The target was a thiamine-binding protein domain-containing protein from Streptosporangiaceae.

Target sequence: MDTFDVILVARSNLDLAPEKFERQVAMIRPLMDWDAAASTWWSRLSGSRPQHVTEVINTLFEAARVYGTTVTVQLVPAQEMDRAATPD

Starting binder sequence: SIRPLLLTDGEIELTIRKEKDDDGDDYEYAEFRYENKKTGDYLIVEREQYPDSKTTKTYENGELLDESESDDAFNEMYATIRRSILDFLEEQ

A model of the two together, with the target as the first chain:
């Protein structure tokens, strides 16, 4: 039985003054990886680190409120490449 | 009130941006959107906020289900989403 990963995707708001845009990126970059092909940030959440999960969720929702960052929450099957069923 | 969302079938999006109305006045638009990936059904909670007023509307598949002059539905959606993610991860 496959489990699911929770994926947060963030799309930077580009309609900001340069200094504010840099603060948006500075808030997001420590928590997420950049996907150049999609021009989005992403982070895979794990239930084994609940304090980190809370920190990421709260920070991204704050980024949405302060900077207008678009945040998407998705579930994807944790089945890539026949790995163990334990989510990461 | 907004019921908990099924994360196993659905996708959630939050957007917030500045907009202008037909009179050229600025307001803030915020939207939570839940889309069921299997059926394509969707629920939208949107808020339009001016300095002294706000309107929150809830739509299901384009049909207006509720309209109010408060943040309550929008804030409840935010809290429900955060709680659902944490609960899902802990129960998995």

All structures and binding effects described here were predicted by computation, not measured.

The first candidate, carrying L7T, was about as good a predicted binder as the starting design. Leu7, in the binder's first helix, had rested against target Leu75, which the shorter threonine hardly reached. Binder Leu6 took up that contact, possibly compensating, although packing on target Val73 and Ile57 loosened. The starting design remained the current lead.

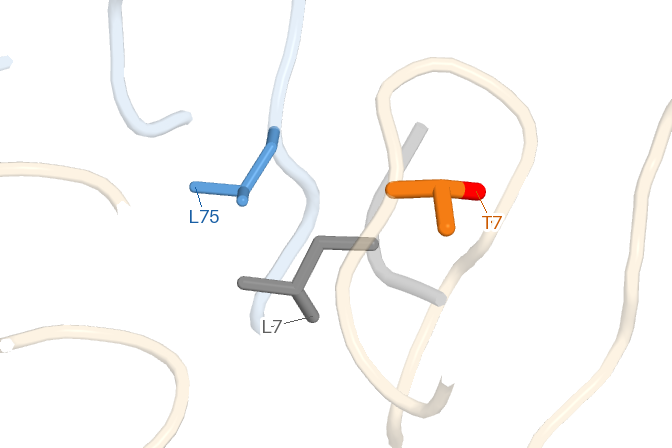
L7T beside target Leu75, with the old side chain in gray, the new one in orange and the target in blue. Throughout, dashed lines are the polar contacts of just the one model drawn; the discussion ignores those that don't recur across predictions.

With N75I+L89T, the modelled interaction stayed about as strong, and neither mutation was kept. In the binder's second helix, position 75 made no steady target contact before or after. Leu89 had nestled among target Val6, Leu45, Gly47 and Val53, whereas Thr89 met Pro50 in a shifted pose. New contacts from binder Ile85 to target Pro50 and Val53 may have offset the losses.

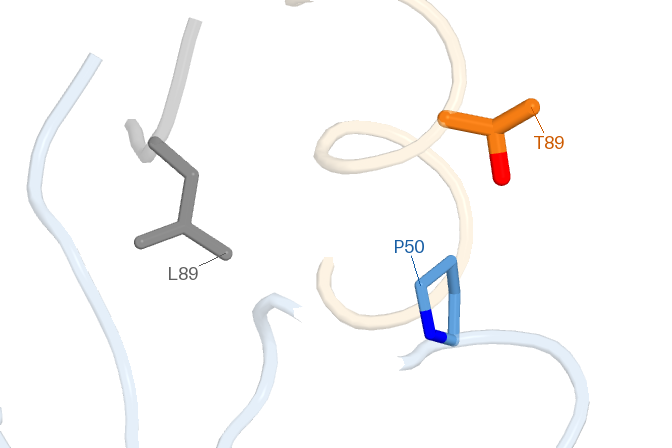
L89T near target Pro50, with the old binder superimposed on the new pose.

I16L+F32K+L89Y gave a poorer predicted binder and was discarded. Ile16, in the binder's first strand, had contacted target Ala64 and Arg65, while Phe32, in the second strand, had no steady target partner. Tyrosine may have been too bulky for the site that held binder Leu89, but the candidate could not be placed reliably, so the cause remained uncertain.

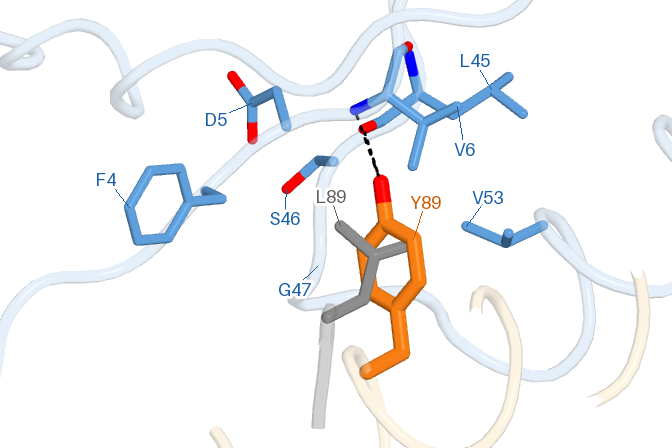
L89Y among target residues including Val6, Leu45, Gly47 and Val53.

The modelled interaction weakened with I12G+P51D+R82K+F88R, leaving the current lead in place. Binder Ile12 had packed and formed a backbone hydrogen bond with target Val73, Arg82 had leaned on target Ile57, and Phe88 had covered target Phe4, Val6 and Leu75. Binder Pro51, in a loop, had no steady contact. No dependable pose emerged, though a flexible glycine in the strand and a charge against a hydrophobic patch were both plausible liabilities.

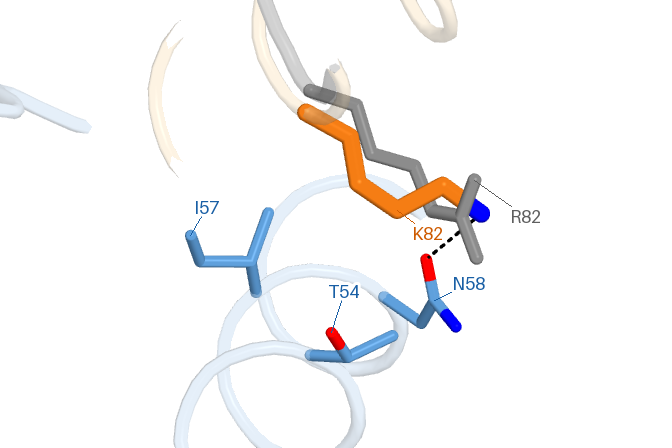
R82K with target Thr54, Ile57 and Asn58.

Y78R left predicted binding essentially unchanged and was not adopted. Tyr78, in the binder's second helix, had lain against target Phe61. Arginine kept that contact and also reached target Ile57, suggesting that its long aliphatic stem could stand in for the ring.

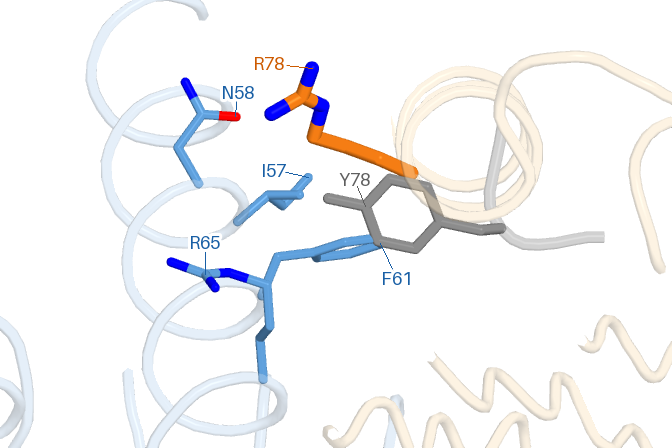
Y78R with target Ile57, Asn58, Phe61 and Arg65.

The L86I candidate was neither a better nor a poorer predicted binder, so the current lead stood. Branching the side chain closer to the helix backbone moved its contact from target Val53 to Thr54. Binder Ile12 and Ile81 also stopped packing against target Val73 and Phe61, respectively, at no evident cost.

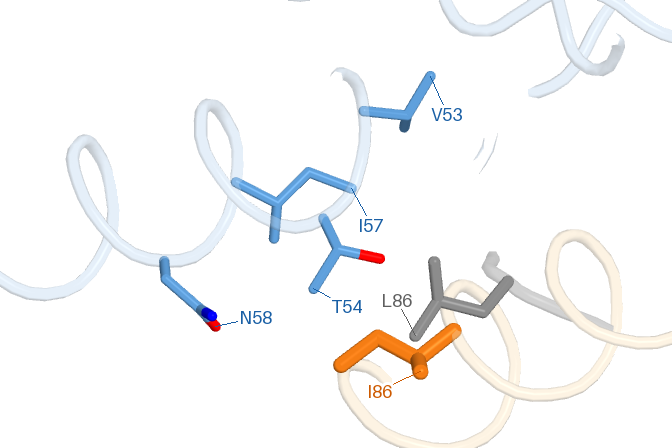
L86I with target Val53, Thr54, Ile57 and Asn58.

E11H strengthened the modelled interaction, and this candidate became the current lead. Glu11, in the binder's first strand, had only grazed target Val73, whereas histidine settled against target Thr72. Its flat ring probably covered the target strand better than the flexible, charged glutamate, outweighing a lost contact between binder Ile81 and target Phe61.

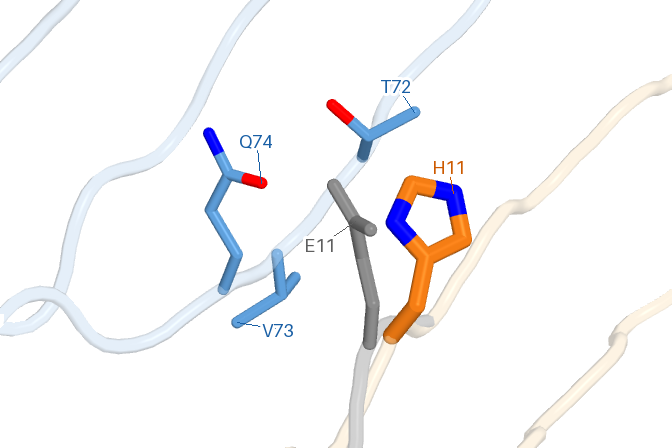
E11H with target Thr72, Val73 and Gln74.

Adding T8L+L14V+I16W+P51D produced a better predicted binder, and all four mutations were carried forward. Binder Thr8 had merely brushed target Leu75, but the more hydrophobic Leu8 packed against target Phe4. In the binder's first strand, Val14 kept the contact with target Phe61 and the backbone hydrogen bond to Val71 but lost Ala64, while Trp16 laid a broader surface over target Ala64 and Arg65. Binder Asp51 made no steady contact, and Ile81 regained target Phe61. Added nonpolar packing may have helped, but no single mutation could be credited.

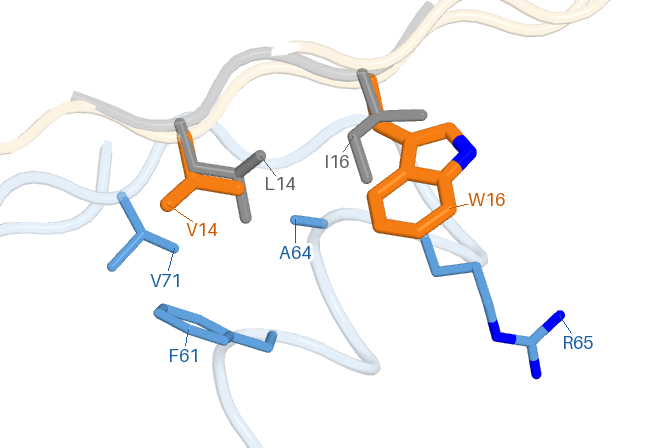
L14V and I16W with target Phe61, Ala64, Arg65 and Val71.

L7W+I12F+V14H+F32L made the modelled interaction weaker and was set aside. Binder Trp7 still met target Leu75, and Phe12 added target Phe61 to its contacts with Val73. Binder His14 traded target Phe61 for Ala64 and a hydrogen bond to the Thr69 backbone. Binder Phe32 had by now come to touch target Phe61, but Leu32 did not. The new contacts may not have repaid the disturbed packing around that aromatic ring.

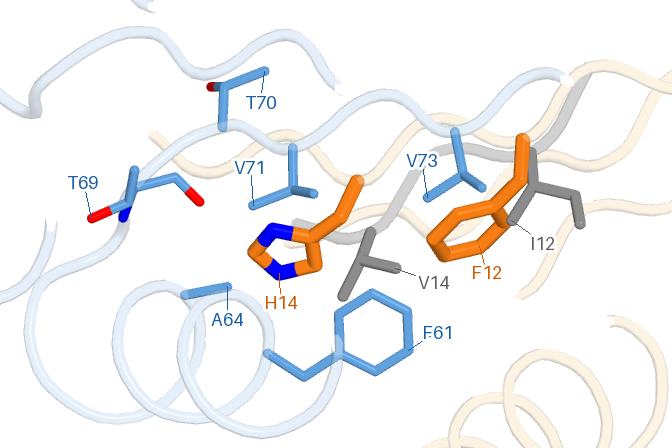
V14H and I12F with target Phe61, Ala64, Thr69, Thr70, Val71 and Val73.

The candidate with L7F+I12S+W16V+Q92D was a far poorer predicted binder and was dropped. Binder Phe7 lost target Leu75, Val16 scarcely reached target Ala64 and Arg65, and the terminal Asp92 lacked glutamine's hydrogen bond to the target Phe4 backbone. The backbone hydrogen bonds from binder positions 12 and 14 to target Val73 and Val71 also disappeared. This unpairing of the strands probably outweighed new contacts from binder Tyr78 to target Ile57 and Asn58.

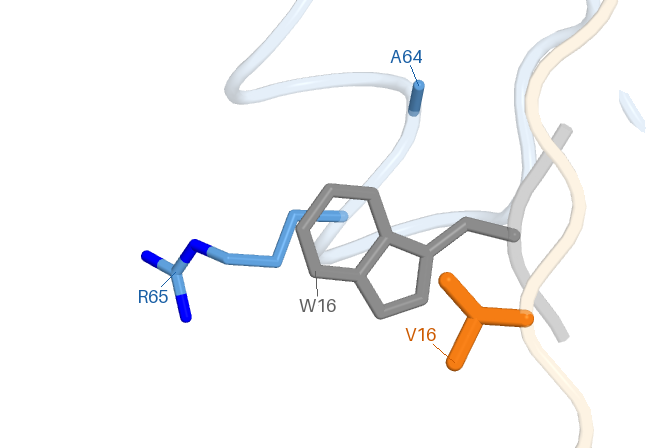
W16V with target Ala64 and Arg65.

With V14K+K18M, the modelled interaction became much weaker, and the current lead was retained. Binder Lys14 preserved the backbone bond to target Val71 but brought a charge to the hydrophobic surroundings of target Phe61. Binder Lys18 had hydrogen-bonded to the backbone of target Arg65 despite their like charges, whereas methionine made no steady contact. Packing on target Val73 and Thr72 also thinned, though binder Trp16 gained target Gly68. Either mutation could have been responsible.

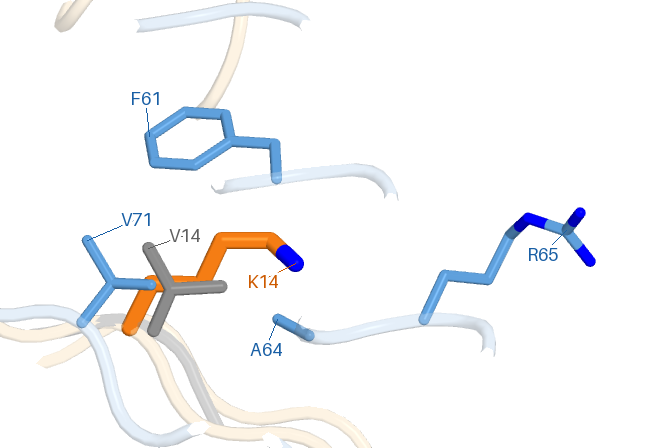
V14K with target Phe61, Ala64, Arg65 and Val71.

L8I+I12L yielded a poorer predicted binder and was not kept. Binder Ile8 touched target Leu75 as well as Phe4, and Leu12 retained both packing and backbone bonding with target Val73. The contacts did not explain the decline, although isoleucine generally suits strands and leucine helices, and both swaps ran against those preferences.

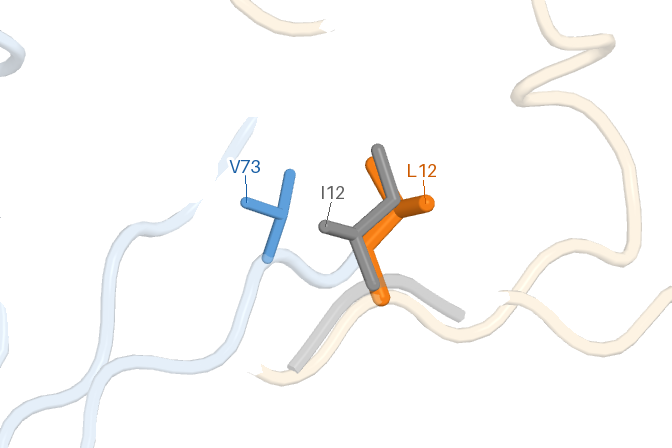
I12L beside target Val73.

L7R+V14M+K18R+F32V greatly weakened the modelled interaction and was rejected. The mutations replaced binder Leu7 at target Leu75, Val14 and Phe32 at target Phe61, and Lys18 at the target Arg65 backbone. Disrupting several contacts at once may have been too costly, but without a reliable pose the new side chains could not be assessed.

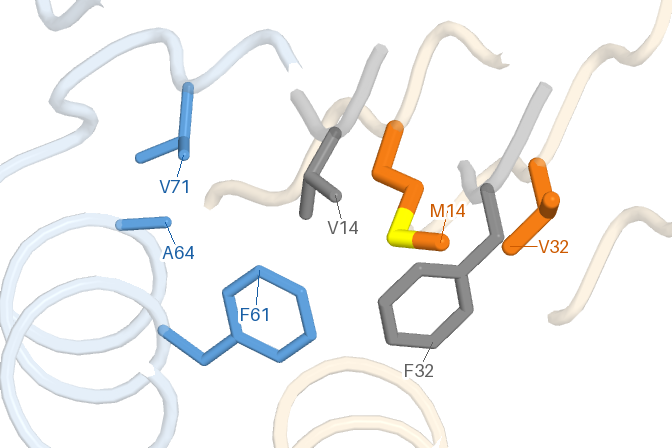
V14M and F32V, superimposed on the earlier design's pose, with target Phe61, Ala64 and Val71.

The V14L+R82K+L86I candidate was a better predicted binder and took over as the current lead. The restored binder Leu14 spanned target Phe61 and Ala64 while keeping its backbone bond to Val71. Binder Lys82, like the arginine before it, lay against target Ile57 and hydrogen-bonded to Asn58. Binder Ile86 only skimmed target Pro50, Val53 and Thr54, where leucine had packed against the first two. The longer reach of Leu14 seemed the likeliest source of the gain.

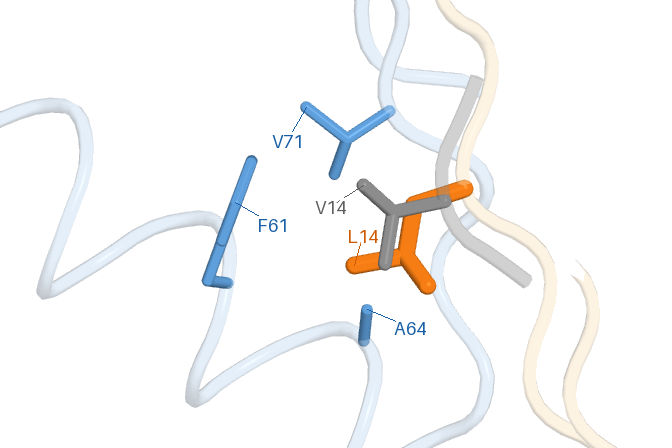
V14L with target Phe61, Ala64 and Val71.

With L14V alone, the modelled interaction grew weaker, so leucine stayed. Valine held the backbone bond to target Val71 and the contact with Phe61 but fell short of Ala64, and binder Phe32 lost its contact with target Phe61. This isolated the advantage of leucine and suggested that the earlier candidate containing L14V had improved in spite of it.

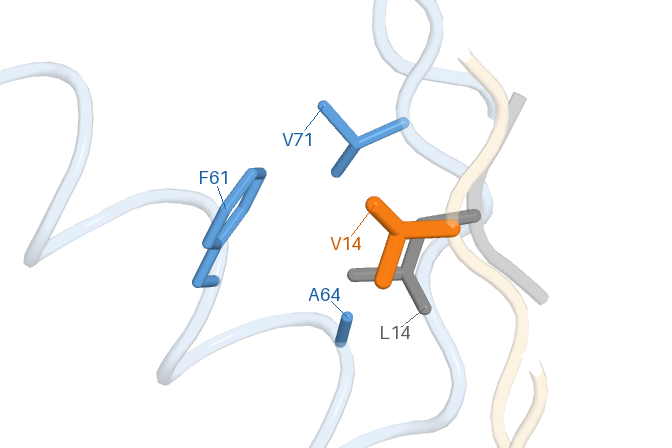
L14V with target Phe61, Ala64 and Val71.

Y78L+I86L gave a better predicted binder, and both mutations were kept. Binder Leu78 maintained the contact with target Phe61, and Leu86 again packed against target Val53. Binder Thr15 and Ile85 gained target Thr70 and Val6, respectively, while Phe32 lost target Phe61. The two leucines may have seated the helix better, but their contributions were not separated, and exchanging leucine for isoleucine at 86 had earlier been neutral.

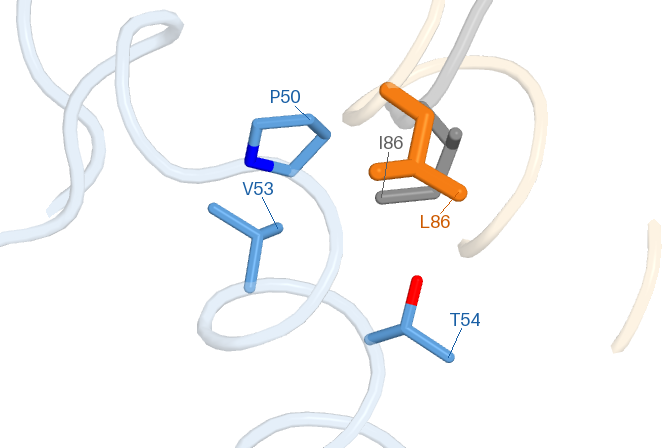
I86L with target Pro50, Val53 and Thr54.

That candidate was the best overall. It differed from the start by T8L+E11H+I16W+P51D+Y78L+R82K and was a far better predicted binder, with a confidently modelled interface.

Final binder sequence: SIRPLLLLDGHIELTWRKEKDDDGDDYEYAEFRYENKKTGDYLIVEREQYDDSKTTKTYENGELLDESESDDAFNEMLATIKRSILDFLEEQ

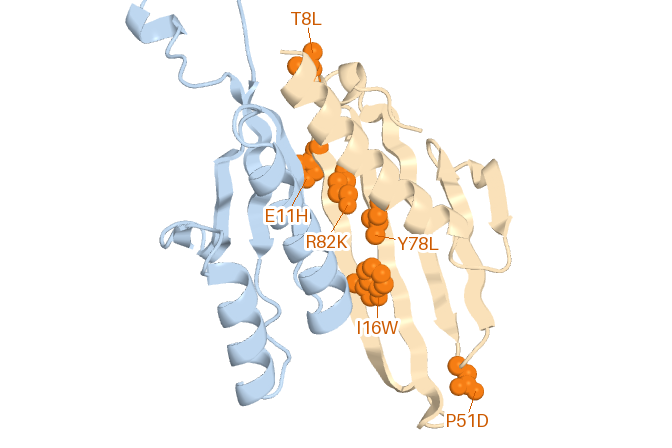
The final complex, with the target in pale blue, the binder in pale orange and side chains that differ from the start as orange spheres.

Taken together, the predictions favored a binder strand paired through positions 12 and 14 with the backbone of target Val73 and Val71, flanked by hydrophobic helical surfaces. The clearest preferences were histidine over glutamate at 11, against target Thr72, and leucine over valine at 14, long enough to bridge target Phe61 and Ala64. Support for binder Ile12, Leu8 against target Phe4, Trp16 over target Ala64 and Arg65, and Lys18 at the Arg65 backbone came only from combined mutations.

On the binder's second helix, the favored arrangement placed Leu78 on target Phe61 and Lys82 by target Ile57 and Asn58, with nonpolar Ile85, Leu86, Phe88 and Leu89 covering the patch around target Phe4, Val6, Val53, Val73 and Leu75. Binder positions 7, 78, 86 and 89 tolerated some variation. The predictions disfavored combinations that put glycine or serine at 12, placed polar or charged side chains at 14 or 88, or reduced the packing of positions 14 and 32 around target Phe61.